# Side-chain substitutions in a minibinder against ADP-ribose pyrophosphatase

## Starting design

The starting design is a helical minibinder of 77 residues, modelled against an ADP-ribose pyrophosphatase from Eubacteriales.

Target sequence: MMPERLASRTIYESDWISLYEDKVKMPDGSIIDSYHRLHFPHESVCVVICNDKDEILIIQSKRYITGQLEWEIPAGRIEDGESPEEAARRECMEETGCELEELVYLCSENPNNGMSDLLIHIYGAKVKSEEKLFDENEVNCKKWKKRGDIMYMLKNKEIHCGVSMLALLYAFSFYE

Starting binder sequence: SRVIRVMGALIKRRLRKMKPYGQKDTPDYETLEKALEILKETGDLEKVYEYAKEKLSSDNESMLKILKKALEMEKEE

Structure prediction before any mutation:
Amino acid sequence: MMPERLASRTIYESDWISLYEDKVKMPDGSIIDSYHRLHFPHESVCVVICNDKDEILIIQSKRYITGQLEWEIPAGRIEDGESPEEAARRECMEETGCELEELVYLCSENPNNGMSDLLIHIYGAKVKSEEKLFDENEVNCKKWKKRGDIMYMLKNKEIHCGVSMLALLYAFSFYE
Amino acid sequence: SRVIRVMGALIKRRLRKMKPYGQKDTPDYETLEKALEILKETGDLEKVYEYAKEKLSSDNESMLKILKKALEMEKEE
């Protein structure tokens, strides 16, 4: 028997994120009167982009919440009327100036199952063409790095973004 | 050209991010909408840059910087 939501109260609601307080019945019959749940109206995408030199594109994002420049894989929200593949192509163009080919689904992940329903779809792709122009307001720089250099960064804890670490490790483990 | 496609995408991105925060119908929002129209109609980054330079406030200076960079890249092509 699964835990069951008996009731829900809206604390905050928006197009970006909503917060609810749920009453939950557990399998043993016990009641949790207040369980906080984040709802994300839109899913997201993340892309591991490679080139013919077996390099992977990473970006350095300007993250105001952490106050840091963070090494990440390109990612963003799927907008209304977009497929996940369309969103992946659009985000990569905006954040890196790259057009993609051979876009392939790798896996999906929820960064926090216990608290949220956010789902991130991770793709691999090859770069078709690259412009130097990209969203410098959000992206400090971009770099093509060899797989070994990225593994070194991961080992030395230079990447803190969860979906970026998962996408890179997944790609290195299961895809070429 | 690829530069023009990326620049168009970046203007659209800025407009999307201004919309949820009640910045629709501001002078800068209207200016960026018109800049995007000029870009789509003419394909002329110099016209887009000169229009935006004249009308955008300092709040969107980063967009002018990106437009100037795009114009320089197109000249190198």

The binder rests its first and fourth helices against an acidic surface formed mainly by the target's R90–E95 helical segment and E131–E138 loop. Binder residues V6, M7, L10, I66, A70 and M73 gather around target L133, while R2, R5, R13, R16, K17 and K69 form salt bridges with target carboxylates.

All structures and outcomes here are computed predictions, and none has been tested experimentally. Each mutant is compared with the parent, the best design up to that point.

## A9→M

Binder A9, in helix 1, touches only target M93. With methionine here, predicted binding is stronger, and this mutant becomes the parent. M9 keeps the M93 contact and extends to target R90 and E94, so the longer, flexible side chain probably covers helix surface that alanine cannot reach. Elsewhere, binder K17 and S62 settle against target E138 and N137, respectively, while binder R2 and V6 give up some packing.

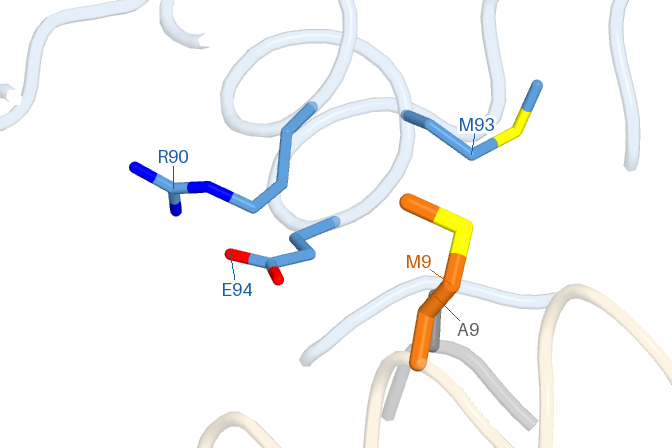
A9→M beside target R90, M93 and E94, with the old side chain in gray, the new one in orange and target residues in blue. In every panel, a dashed line is a polar contact in that particular model; the text goes by what most predictions agree on, which may be fewer bonds.

## V3→I + R13→H

Both positions lie in binder helix 1. V3 grazes target E131 and L133, whereas R13 forms salt bridges with target E91, E94, E95, D135 and E138, despite the like charge of target R90 nearby. Predicted binding is much weaker, and the parent is kept. The model cannot place this mutant reliably. Histidine is shorter than arginine and mostly neutral, making the loss of those salt bridges a plausible cause, although the two substitutions are not separated here.

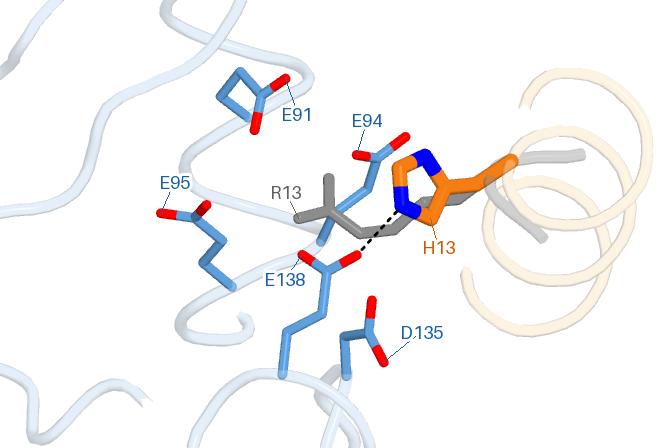
R13→H near target E91, E94, E95, D135 and E138.

## R16→L

Binder R16, further along helix 1, lies against target E79 and the like-charged R90, and pairs with target E94. Leucine gives weaker predicted binding and is not retained. L16 only brushes target W16. The salt bridge and packing of arginine apparently outweigh any repulsion from R90.

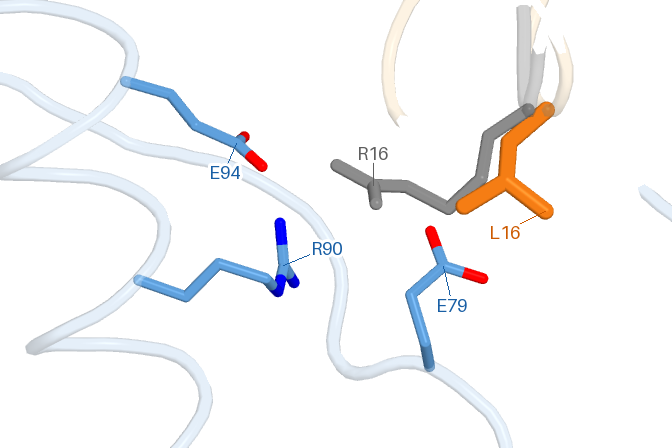
R16→L with target E79, R90 and E94.

## L10→W

In the middle of helix 1, binder L10 fits between target E94 and the loop residues L133, F134 and D135. The tryptophan mutant is predicted to bind far more weakly, so leucine stays. No dependable arrangement of the complex emerges, possibly because the large, rigid indole cannot fit the space that leucine occupies.

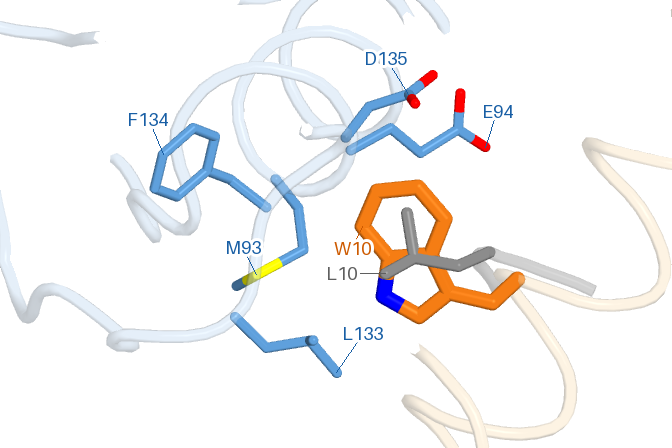
L10→W among target M93, E94, L133, F134 and D135.

## Y21→F

Binder Y21 sits in the loop after helix 1 and makes only glancing contact with target W16. Removing its hydroxyl leaves predicted binding essentially unchanged, and the parent stands. F21 has no consistent partner on the target, which suggests that the hydroxyl contributes little at this edge of the interface.

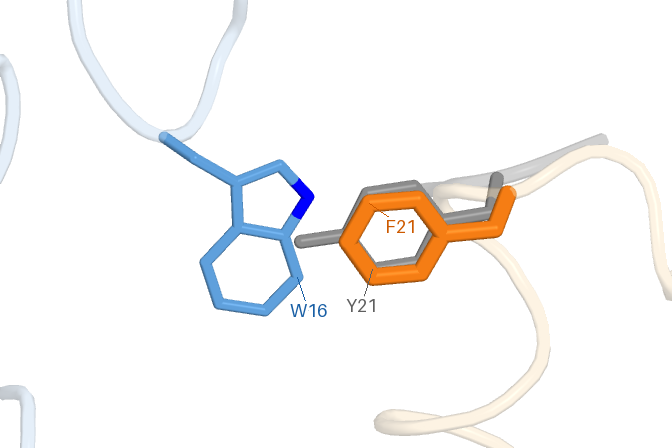
Y21→F and target W16.

## K69→Y

From helix 4, binder K69 hydrogen-bonds to the backbone of target K132, lies against L133 and forms a salt bridge with E136. Predicted binding weakens with tyrosine, which is set aside. Y69 merely skims the same residues. A neutral ring seems a poor replacement for a flexible chain whose charged tip can reach both backbone and carboxylate.

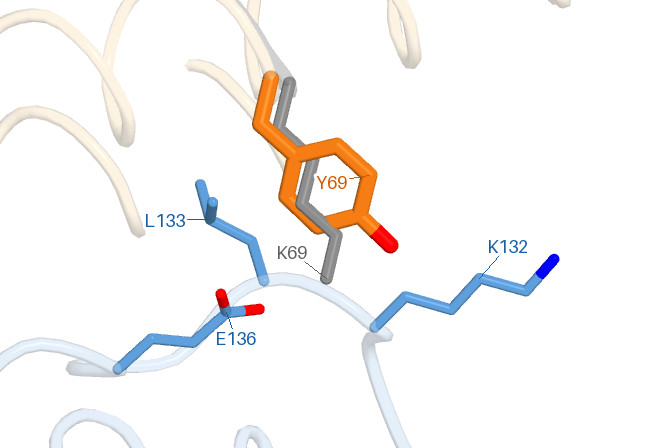
K69→Y alongside target K132, L133 and E136.

## A70→R

Binder A70, also in helix 4, presents its methyl group to target L133. Arginine makes predicted binding much weaker and is discarded. R70 still touches L133, but binder M7 no longer does. The added bulk may crowd the nonpolar side chains that surround this target leucine.

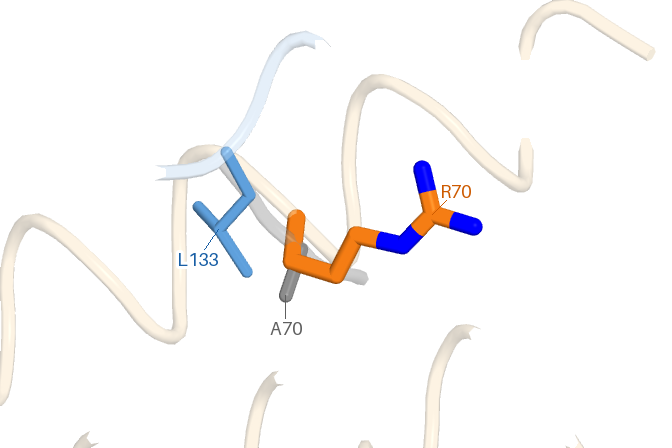
A70→R next to target L133.

## S62→A

Binder S62, in helix 4, touches target N137 and hydrogen-bonds to it. The alanine mutant is comparable to the parent in predicted binding and does not replace it. A62 keeps the contact without the hydrogen bond, so that bond appears to add little, perhaps because water can satisfy the same groups.

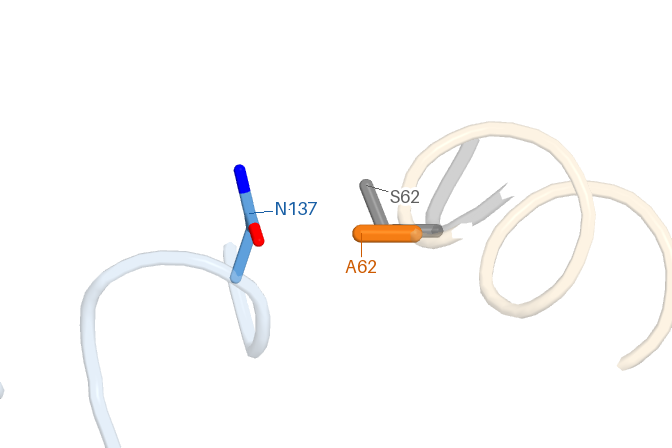
S62→A facing target N137.

## L10→N

This substitution puts a polar amide in place of binder L10, which contacts target E94, L133, F134 and D135. Predicted binding is far weaker, and the parent is unchanged. The binder's placement becomes uncertain. Asparagine is close to leucine in size but probably cannot supply its nonpolar packing, so avoiding bulk is not enough here.

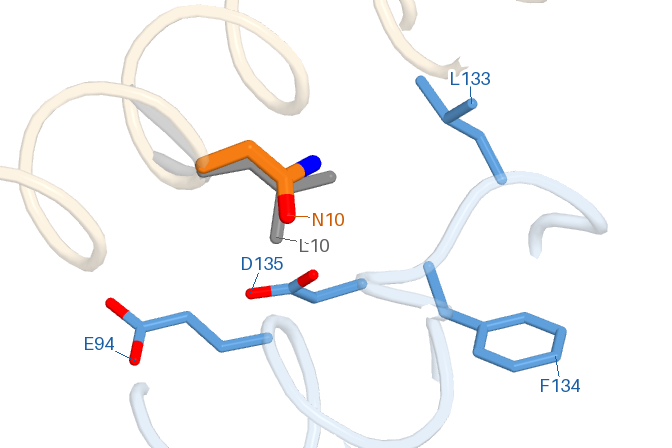
L10→N with target E94, L133, F134 and D135.

## R14→Q

Binder R14, in helix 1, has only marginal contact with target N137. Glutamine makes no appreciable difference to predicted binding and is not carried forward. Q14 finds no lasting target contact. Binder K17 trades its packing against target E138 for a salt bridge with D135, and binder R2 loses a hydrogen bond to target S129. The charge at position 14 appears dispensable.

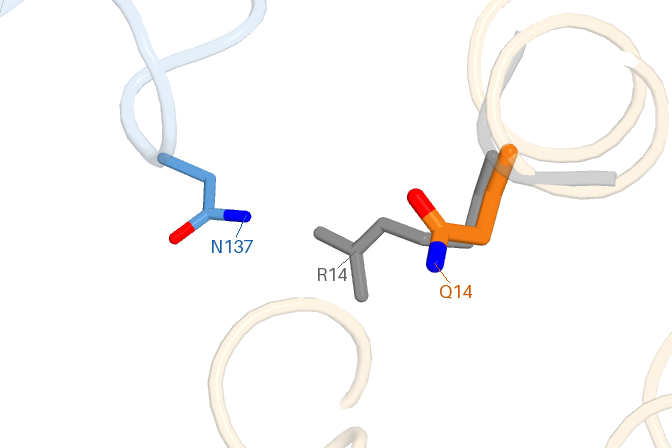
R14→Q near target N137.

## V6→P + L10→Y

These binder residues lie one turn apart in helix 1, V6 against target M93 and L133, and L10 against target E94 and L133–D135. Together the substitutions leave predicted binding much weaker, and neither is kept. P6 touches target E131 and L133 but loses M93. Y10 retains leucine's partners and adds hydrogen bonds to their backbone, while binder R2, R13 and K17 each lose contact with part of the target. Proline may distort the helix and tyrosine may be too large, but their effects cannot be told apart. The new hydrogen bonds evidently do not compensate.

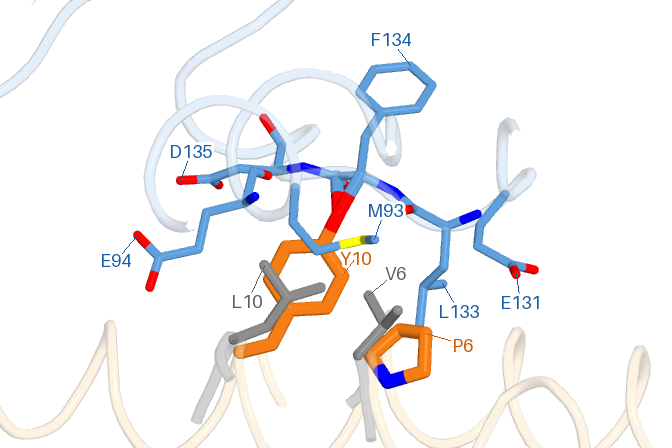
V6→P + L10→Y with target M93, E94, E131, L133, F134 and D135.

## R14→T

Here threonine, which is short and β-branched, replaces binder R14 and its faint contact with target N137. Predicted binding stays about the same, as does the parent. Like glutamine, T14 makes no persistent target contact, supporting the view that this position is peripheral.

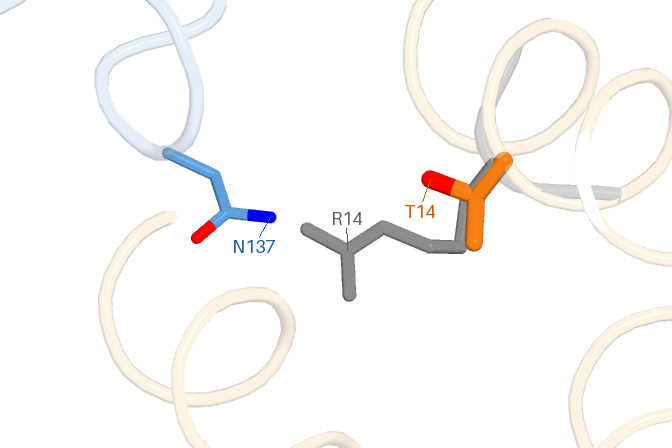
R14→T and target N137.

## R13→F

Phenylalanine replaces binder R13, the salt-bridge partner of target E91, E94, E95, D135 and E138. The result is much weaker predicted binding, and arginine remains. The model gives no trustworthy position for the binder. This single substitution isolates position 13, and both it and the histidine-containing mutant are consistent with a need for a long, positive side chain among these carboxylates.

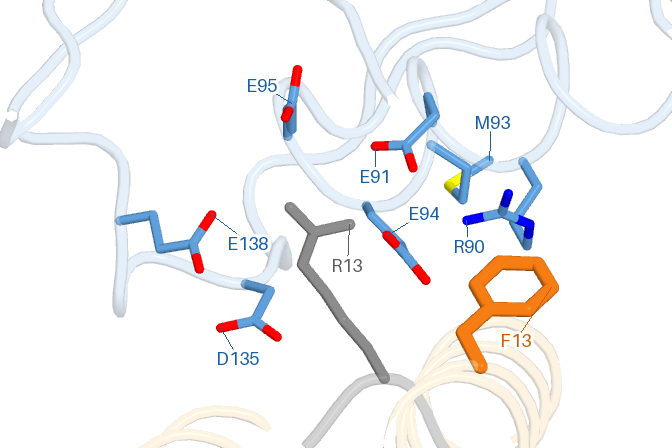
R13→F amid target R90, E91, M93, E94, E95, D135 and E138.

## L10→M

Methionine is an unbranched, nonpolar alternative to binder L10, which sits against target E94 and L133–D135. Even this conservative substitution is predicted to make binding far weaker, and it is dropped. M10 still meets target E94, F134 and D135, but both it and binder M7 lose L133. Taken with the other variants at position 10, this suggests that leucine's branched shape matters as well as its size and hydrophobicity.

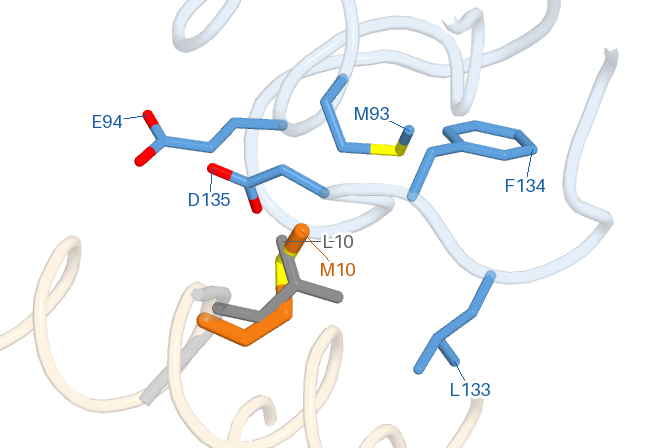
L10→M beside target M93, E94, L133, F134 and D135.

## R2→V + V6→L

Near the start of helix 1, binder R2 hydrogen-bonds to target S129 and both touches and ion-pairs with E131. Binder V6 contacts target M93 and L133. The double mutant has stronger predicted binding and becomes the parent, retaining M9. V2 touches E131 without the polar interactions, and L6 adds E131 to valine's partners. Binder K69 gains packing with target K132, while binder M7 and R16 lose theirs with target L133 and R90, respectively. Leucine may fill the space more completely, but neither substitution can be credited alone.

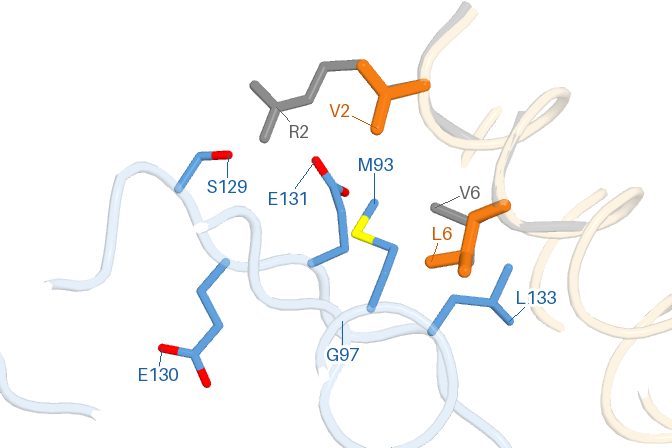
R2→V + V6→L with target M93, G97, S129, E130, E131 and L133.

## M73→L

Binder M73, late in helix 4, rests against target K132 and L133. Leucine makes predicted binding stronger and is carried forward in the new parent. L73 has the same partners, while binder M7 regains target L133 and binder I66 loses it. These contacts do not clearly explain the gain, though a less flexible, helix-favoring side chain may fit more snugly.

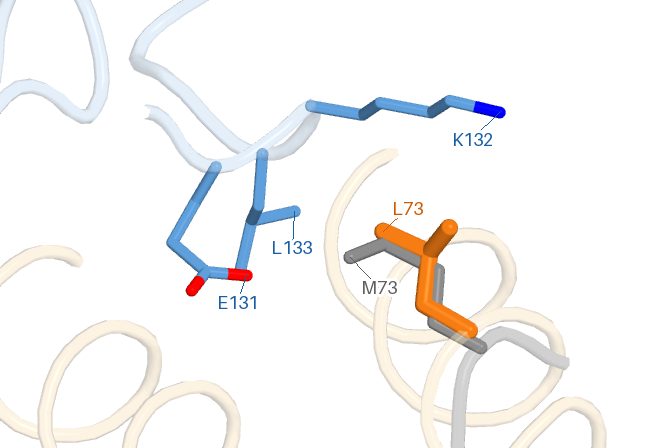
M73→L against target E131, K132 and L133.

## R5→A + A70→V

Binder R5, in helix 1, forms a salt bridge with E99 on a target strand, and binder A70 touches target L133. Predicted binding is much weaker for this pair, so the parent is retained. The modelled complex is too uncertain for contacts to be assigned. The lost salt bridge, crowding by valine, or both could be responsible. Crowding would agree with the result for A70→R.

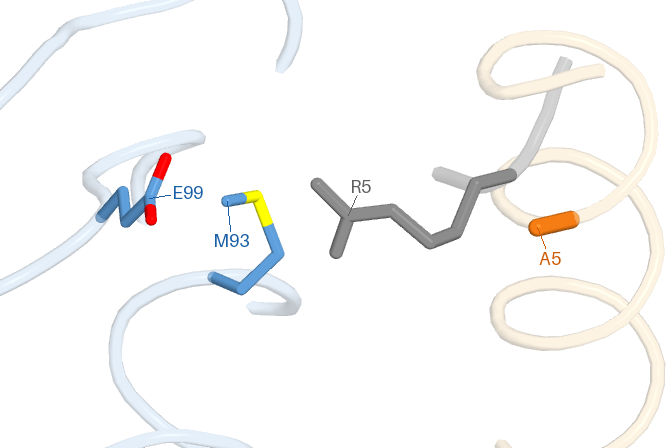
R5→A near target M93 and E99.

## Final design

The best design carries R2→V + V6→L + A9→M + M73→L. Its predicted binding is much stronger than that of the starting design, and its interface is modelled with confidence.

Final binder sequence: SVVIRLMGMLIKRRLRKMKPYGQKDTPDYETLEKALEILKETGDLEKVYEYAKEKLSSDNESMLKILKKALELEKEE

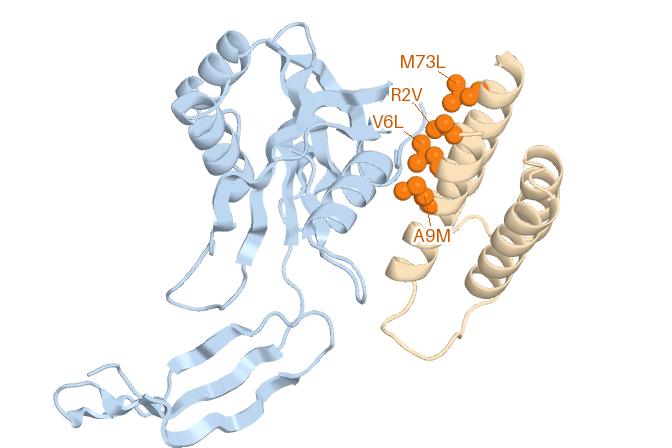
The final complex, with the target in pale blue, the binder in pale orange and side chains that differ from the start as orange spheres.

## What the predictions favor

The predictions favor closely fitted nonpolar side chains around target L133 and M93. On the binder, this means leucine at 10 and 73, methionine at 9 and a small alanine at 70. Leucine at 6 with valine at 2 is favored as a pair.

The surrounding carboxylates appear to call for long, positive binder side chains: R13 above all, in the acidic cluster between the target's helix and loop, then R16 toward target E94 and K69 toward target E136. Binder R5 is sensible to keep opposite target E99, although it is never changed alone. Binder positions 14, 21 and 62 tolerate the substitutions tried, with no predicted gain.

The changes to avoid are bulkier, polar or unbranched replacements for binder L10, added bulk at 70, and uncharged residues at 13, 16 or 69. Proline within helix 1 is also suspect, though it appears only alongside a second substitution.